# A nanobody against the helical face of FliT

The surface covered by this binder lay along the helices of FliT, a flagellar protein from Chitinibacter, and extended onto a connecting loop. It mixed aliphatic side chains with glutamines and acidic groups. The binder was a nanobody, a single antibody domain with three variable loops, CDR1, CDR2 and CDR3.

The target sequence, possibly just one domain of the protein: MAVFEQTIAAHCALQQQLEYTLTLARTEQWDELHERVPALVAQMQSLPVALGGLNPAQQQQLAVCIQRTDELIQALQPVLQNWQTELARLLSNLNTEQKVHNAYQVRF

The starting nanobody: QVQLQESGGGLVQAGGSLRLSCAVSGILNFLNTVYWYRQAPGKQRELVAIIIFGGKTGYADSAKGRFTISRDNTKNTVYLQMDNLKPEDTAVYYCNAVARGVNYWGQGTQVTVSS

Predicted complex (target, then binder):
Amino acid sequence: MAVFEQTIAAHCALQQQLEYTLTLARTEQWDELHERVPALVAQMQSLPVALGGLNPAQQQQLAVCIQRTDELIQALQPVLQNWQTELARLLSNLNTEQKVHNAYQVRF
Amino acid sequence: QVQLQESGGGLVQAGGSLRLSCAVSGILNFLNTVYWYRQAPGKQRELVAIIIFGGKTGYADSAKGRFTISRDNTKNTVYLQMDNLKPEDTAVYYCNAVARGVNYWGQGTQVTVSS
């Protein structure tokens, strides 16, 4: 598979996972969302970027694809913050809020 | 309102180096992906380098091995280090980003490489 098609496919796959994760947040399925976060982070960290040999149309296609991925990632950030807040509220009788917050922060 | 401003261009002899800066200002000062494009006179604009979420970088064939894109989040600035410059690198260089569906472009900085 050519590097361009691999890059597009990797972004498409990540977008599908991001969209599903956002759906889990909207339907308040926090347990499943929590289980998926490590895989999402790994997928983001392994995301290929290749510009070699691209004609102008391919460069534009890649830019549009990356833009969509960025929008989904930006949408997910406040969702993760809201989830951390909700978990802390459910655990309000325990002093674990800082530990939970640190455990679920995604570094990029 | 987000603004992008390029700087660091100029005249340099072949084999020389320049470092371009793309400074981000305004309310939305967090950008996941920043693009560097260039456009030579009479040519179509071409993508040169990209830095995406998580710090991954990509380069066009014409830039690979000579150019390095990097980001300093404390200064909200993306850099393009250009080494071993060639006359073919002569162009106006633009940085570009998209935030919340809005496409932001700088005004460009001229790079001229003499032989």

Residues are numbered sequentially along each chain, not by an antibody scheme. Every structure and every gain, loss or tie described here was computed, and none was measured. Each mutant was built from the best design so far, the incumbent, and compared with it. All swaps were in the binder.

## CDR2 and the rim of the site

The first mutant had alanine in place of Phe30, which grazed the target's Gln77, and valine in place of Tyr59, which grazed the target's Leu51 and Gly52. The modelled interaction was essentially unchanged, so the starting design stayed. Ala30 made no steady contact and Val59 just reached Leu51, suggesting that neither aromatic ring had contributed much.

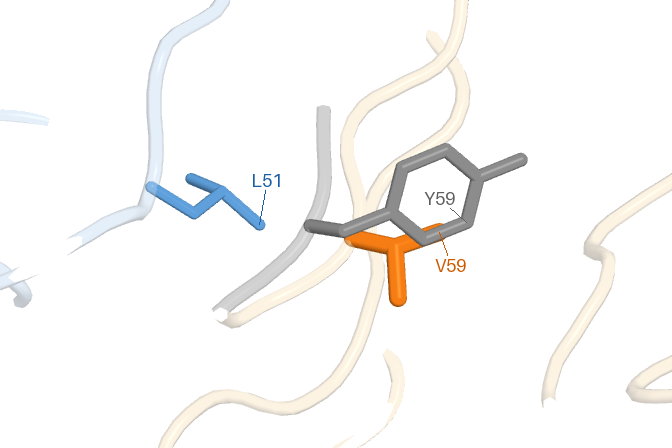
Valine (orange, new) in place of Tyr59 (gray, old), beside the target's Leu51 (blue). Throughout, dashed lines are the polar contacts of just the one model drawn; a bond that most other predictions lack is treated as absent in the text.

Next came phenylalanine in place of Tyr59 alone, at the same light contact with the target's Leu51 and Gly52. Predicted binding held level, and the swap was not kept. Phe59 brushed the same residues, so the tyrosine hydroxyl appeared dispensable.

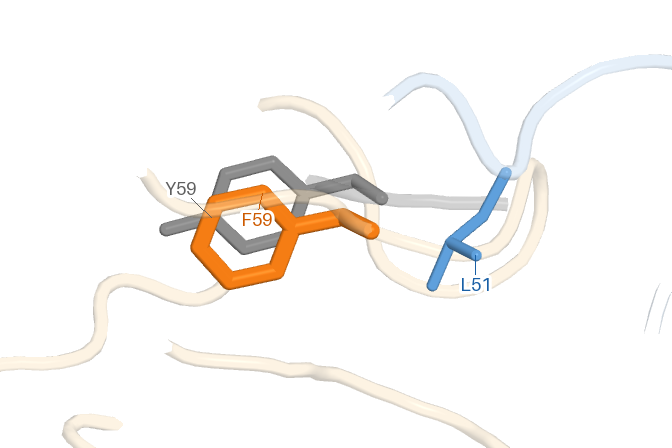
Phenylalanine in place of Tyr59, with the target's Leu51.

Phenylalanine in place of Ile50 altered a CDR2 side chain that rested against the target's Leu51 and Ile66. This mutant was expected to be a weaker binder and was dropped. It had no reliable modelled placement on the target. A rigid ring may fit poorly where a smaller aliphatic group had nestled, even though both are hydrophobic.

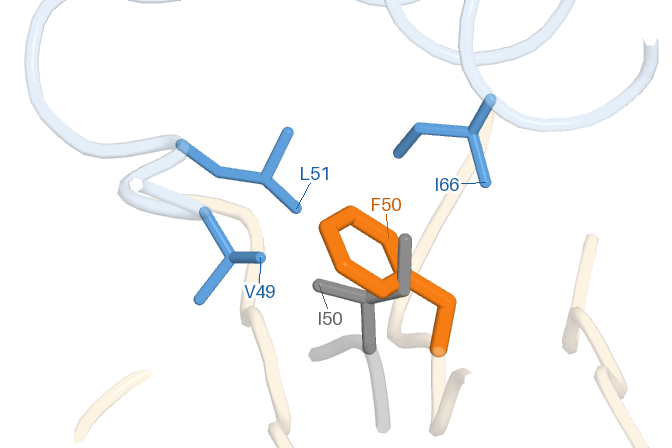
Phenylalanine in place of Ile50, among the target's Val49, Leu51 and Ile66.

In CDR3, isoleucine went in place of Arg100, which only skimmed the target's Gln74. The modelled interaction got weaker, and the swap was discarded. The complex was too uncertain to read, and so faint an original contact did not explain the loss.

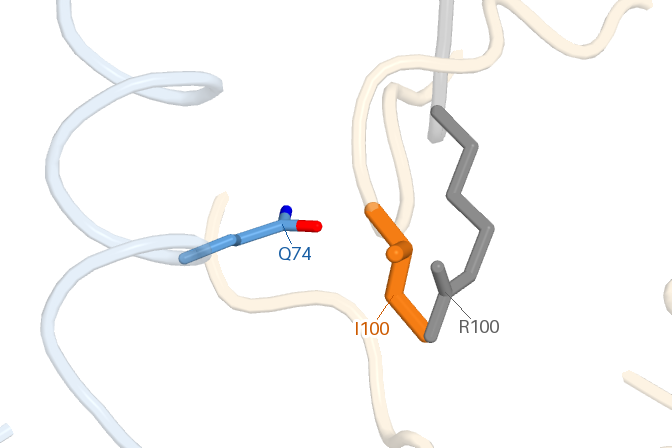
Isoleucine in place of Arg100, near the target's Gln74.

Threonine in place of Arg100 then changed the same glancing contact with the target's Gln74. This mutant was expected to bind about as well as the incumbent, which stayed. Thr100 had no lasting contact with the target. Arginine's charge therefore seemed unnecessary, and the position may simply suit polar side chains better than greasy ones.

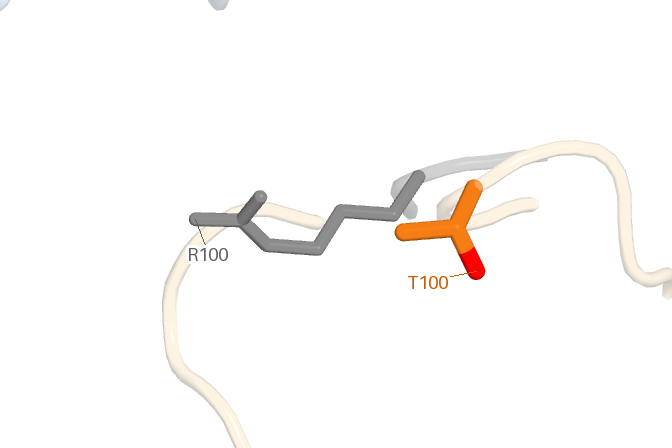
Threonine in place of Arg100, with no target residue near enough to draw.

Another mutant combined phenylalanine in place of Ile50 with valine in place of Ile52. The former isoleucine lay against the target's Leu51 and Ile66, the latter against its Val49. The modelled interaction became much weaker, and neither swap was kept. No trustworthy arrangement emerged. Since Phe50 alone had cost less, shortening residue 52 probably compounded the damage to the hydrophobic packing.

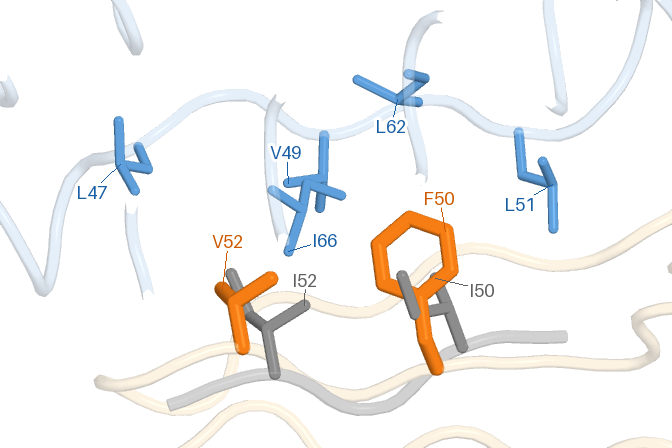
Phenylalanine in place of Ile50 and valine in place of Ile52, facing the target's Val49, Leu51 and Ile66.

Isoleucine in place of Gly58 added a side chain where the binder lightly met the target's Val49 and Leu51. A far weaker binder was predicted, leaving the starting design in place. The mutant's position on FliT could not be settled. Glycine lets backbones approach closely, and there may have been no room for a branched group.

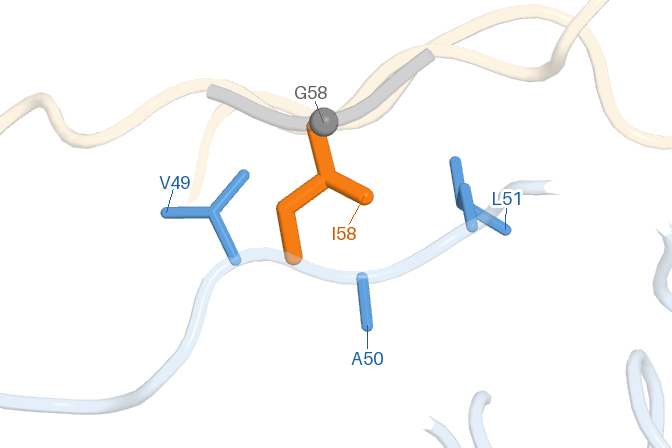
Isoleucine in place of Gly58, beside the target's Val49, Ala50 and Leu51.

## CDR1 and CDR3 along the target's Gln67 helix

Histidine in place of Asn32 changed a CDR1 residue that leaned on the target's Asp70. The modelled interaction neither strengthened nor weakened appreciably, and the asparagine stayed. His32 instead lay against the target's Gln74 and hydrogen-bonded to its Gln77, apparently trading one polar contact for others of similar worth.

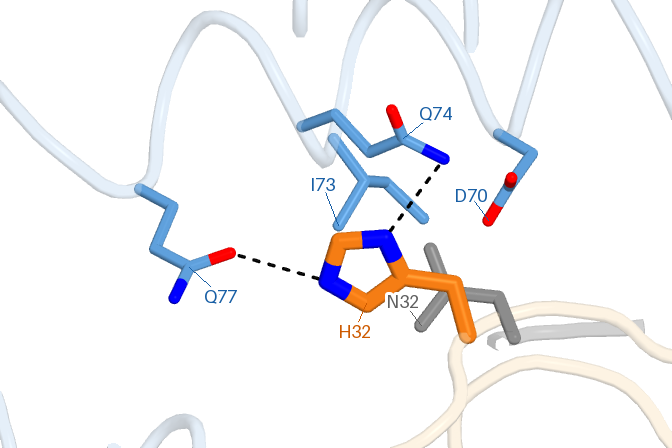
Histidine in place of Asn32, with the target's Asp70, Gln74 and Gln77.

Tyrosine in place of Val98 enlarged a CDR3 residue that sat against the target's Gln67. The modelled interaction got stronger, and this mutant became the incumbent. Tyr98 still covered Gln67; elsewhere, the binder's Leu31 gained contact with the target's Gln77, while its Ile50 left the target's Ile66. A broad ring plausibly covers a glutamine side chain better than valine can.

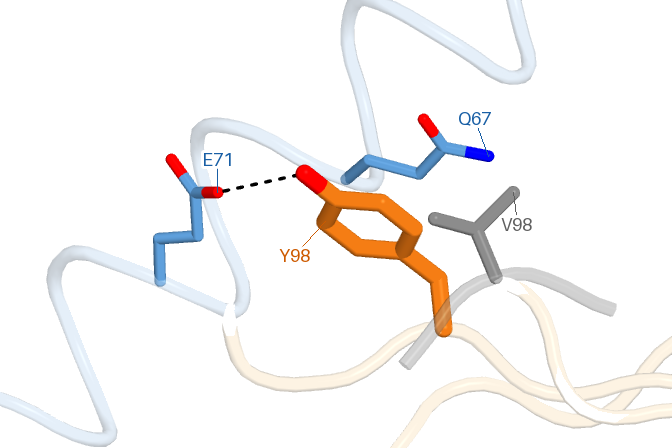
Tyrosine in place of Val98, with the target's Gln67 and Glu71.

The following mutant carried leucine in place of Phe30 and histidine in place of Tyr98. In the incumbent, these residues touched the target's Leu91 and Gln67, respectively. Predicted binding was about the same, so Tyr98 remained. Leu30 found no steady partner, while His98 kept Gln67 and added packing and a hydrogen bond with the target's Glu71. The binder's Leu31 and Lys56 lost contacts, perhaps offsetting that gain.

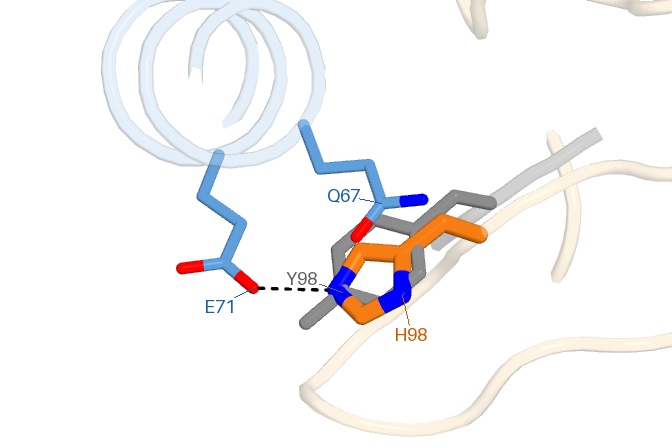
Histidine in place of Tyr98, with the target's Gln67 and Glu71.

Isoleucine in place of Gly58 was then tried alongside Tyr98, with the glycine still skimming the target's Val49 and Leu51. The mutant was expected to be a much weaker binder and was rejected. Again no dependable complex formed in the model, consistent with crowding that the change in CDR3 could not relieve.

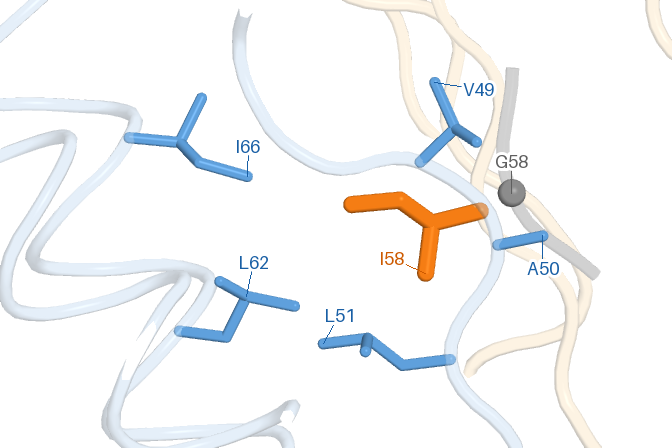
Isoleucine in place of Gly58, near the target's Val49, Leu51, Leu62 and Ile66.

Tyrosine in place of Asn29, which brushed the target's Gln77, was paired with leucine in place of Tyr98, which rested on its Gln67. The modelled interaction weakened sharply, and the incumbent stood. The binding geometry was uncertain. Losing the ring at 98 was a plausible cause, but the added bulk at 29 could not be excluded.

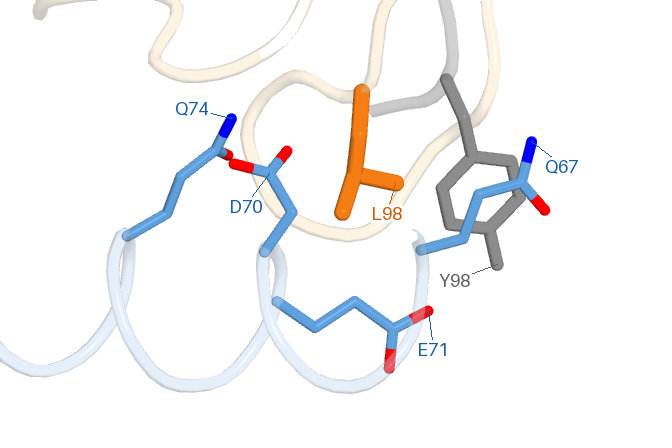
Leucine in place of Tyr98, with the target's Gln67, Asp70, Glu71 and Gln74.

## The tip of CDR2 and its neighbours

Leucine went in place of Gly54, which had only a fleeting contact with the target's Leu94. The result was expected to be a stronger binder and took over as incumbent. Leu54 settled against the target's Met44 and Gln45. This glycine apparently bordered open space, where a hydrophobic side chain could bury more surface.

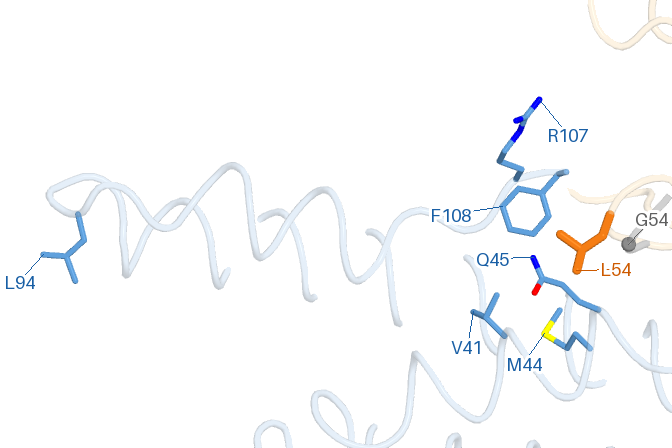
Leucine in place of Gly54, with the target's Met44, Gln45 and Leu94.

Proline in place of Phe53 came with aspartate in place of Tyr98. Phe53 had nestled among the target's Met44, Leu47, Thr69 and Ile73, and Tyr98 now lay across its Gln67 and Glu71. The modelled interaction was far weaker, and both swaps were dropped. Pro53 retained only Ile73. Asp98 kept Gln67 and made a backbone hydrogen bond with the target's Gln74, but brought negative charge close to Glu71. Lost packing and charge repulsion could each have contributed.

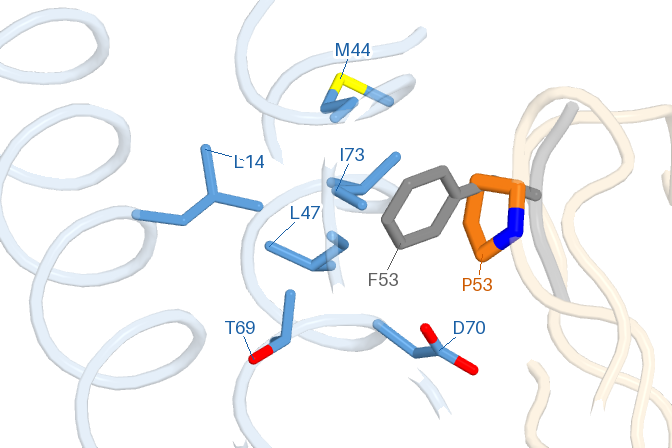
Proline in place of Phe53, among the target's Met44, Leu47, Thr69 and Ile73.

Leucine in place of Asn32, by now only grazing the target's Asp70 and Gln74, accompanied methionine in place of Gly58, close to its Val49 and Leu51. Predicted binding fell steeply, so the incumbent was retained. Leu32 merely brushed Gln74. Met58 pressed against the target's Val49, Leu51 and Ile66, but the nanobody shifted and its Ile52 lost Val49. As with isoleucine, bulk at 58 may have disrupted the fit despite these new contacts, although Leu32 could share the blame.

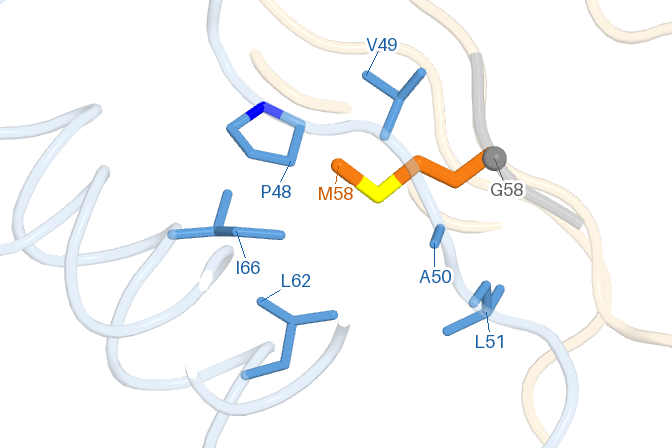
Methionine in place of Gly58, with the target's Val49, Leu51 and Ile66.

## Around the target's Ile66 and Asp70

One mutant had asparagine in place of both Thr33 and Gly55. Thr33 touched the target's Ile66 and hydrogen-bonded to its Asp70, whereas Gly55 had no steady partner. The modelled interaction got stronger, and both swaps entered the incumbent. Asn33 kept the threonine's contacts and Asn55 made none that lasted, but the nanobody moved. Its Phe53 left the target's Met44 and gained His11, Ile66 and Asp70, while its Leu54 and Asp61 lost contacts. The reseated ring may explain the gain, which could not be assigned to either swap alone.

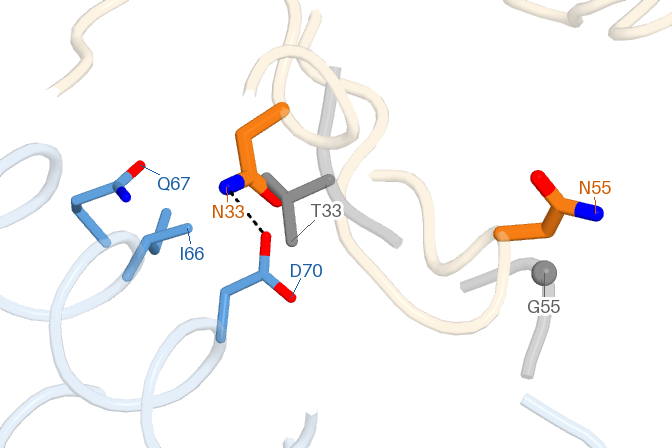
Asparagine in place of Thr33 and of Gly55, with the target's Ile66, Gln67 and Asp70.

Valine in place of Thr57 exchanged a hydroxyl for a methyl at a marginal contact with the target's Val49. The modelled interaction was much as before, and the threonine stayed. Val57 touched Val49 just as lightly, probably too little for its extra hydrophobicity to matter.

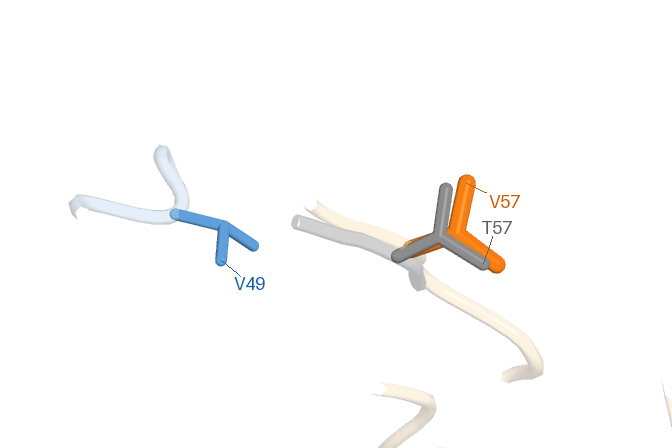
Valine in place of Thr57, beside the target's Val49.

Serine in place of Tyr35 was combined with lysine in place of Tyr98. Tyr35 had covered the target's Ala63 and Ile66, and Tyr98 its Ala63, Val64 and Gln67. This mutant was expected to be a far weaker binder and was set aside. Ser35 lost steady contact, Lys98 kept only Gln67, and in the shifted complex the binder's Asn33 lost its hydrogen bond to the target's Asp70. Removing both rings probably stripped too much cover from the helix, though their separate shares were unknown.

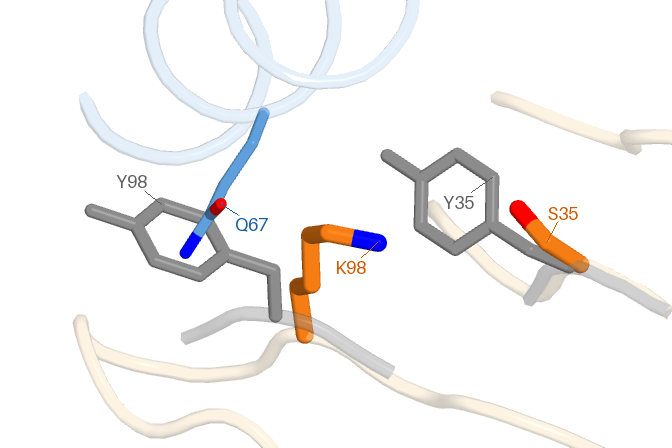
Lysine in place of Tyr98 and serine in place of Tyr35, with the target's Gln67 and the old binder laid onto the new pose.

Serine in place of Asn29, which had no steady contact, was paired with arginine in place of Asn32, which now hydrogen-bonded to the target's Asp70. A stronger binder was predicted, and it became the incumbent. Ser29 likewise stayed off the target, while Arg32 lay along the target's Asp70 and Gln74 and formed a salt bridge with Asp70. The binder's Gln44 also reached the target's Pro56. Charge pairing, which asparagine and leucine cannot offer and histidine offers unreliably, was the likeliest reason, though Arg32 was never tested alone.

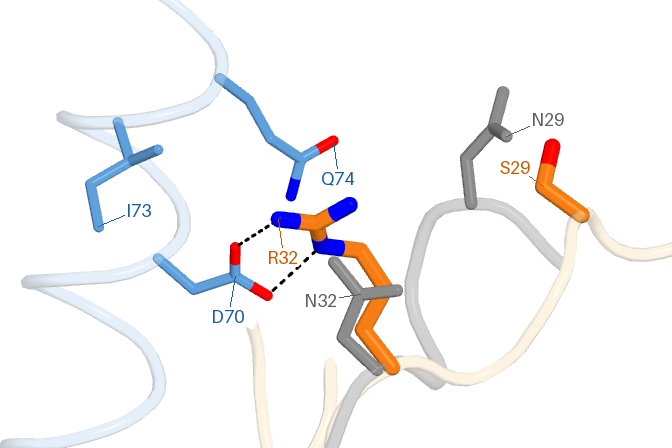
Arginine in place of Asn32 and serine in place of Asn29, with the target's Asp70, Ile73 and Gln74.

## What FliT wants from a binder

That mutant was the best overall, carrying Ser29, Arg32, Asn33, Leu54, Asn55 and Tyr98. Its interface was confidently modelled, and it was expected to be a much stronger binder than the starting nanobody.

Its sequence: QVQLQESGGGLVQAGGSLRLSCAVSGILSFLRNVYWYRQAPGKQRELVAIIIFLNKTGYADSAKGRFTISRDNTKNTVYLQMDNLKPEDTAVYYCNAYARGVNYWGQGTQVTVSS

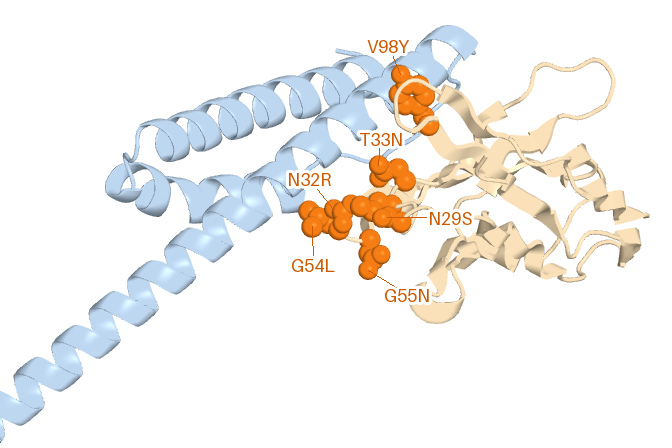
The final complex, with the target pale blue, the binder pale orange and side chains that differ from the start as orange spheres.

The predictions favored a hydrophobic CDR2: Ile50 against the target's Leu51, Ile52 against its Ile66, Leu54 against its Met44, and the ring of Phe53 among its His11, Leu47, Ile66, Thr69, Asp70 and Ile73. The binder's Lys56, never varied, hydrogen-bonded to the neighbouring target backbone, and its framework residues Tyr37 and Leu47 rested on the target's Gln59.

Along the helix, the predictions favored rings at binder positions 35 and 98, covering the target's Ala63, Val64, Ile66 and Gln67. The target's Asp70 was best met by a positive side chain at 32 and a hydrogen-bond donor at 33. Binder positions 30, 57 and 59 tolerated the swaps tried, and 100 accepted threonine.

The predictions argued against bulk in place of Gly58, phenylalanine at 50 and isoleucine at 100. Less certainly, because those swaps came in pairs, they also argued against giving up the rings at 35, 53 and 98, or placing an acid near the target's Glu71.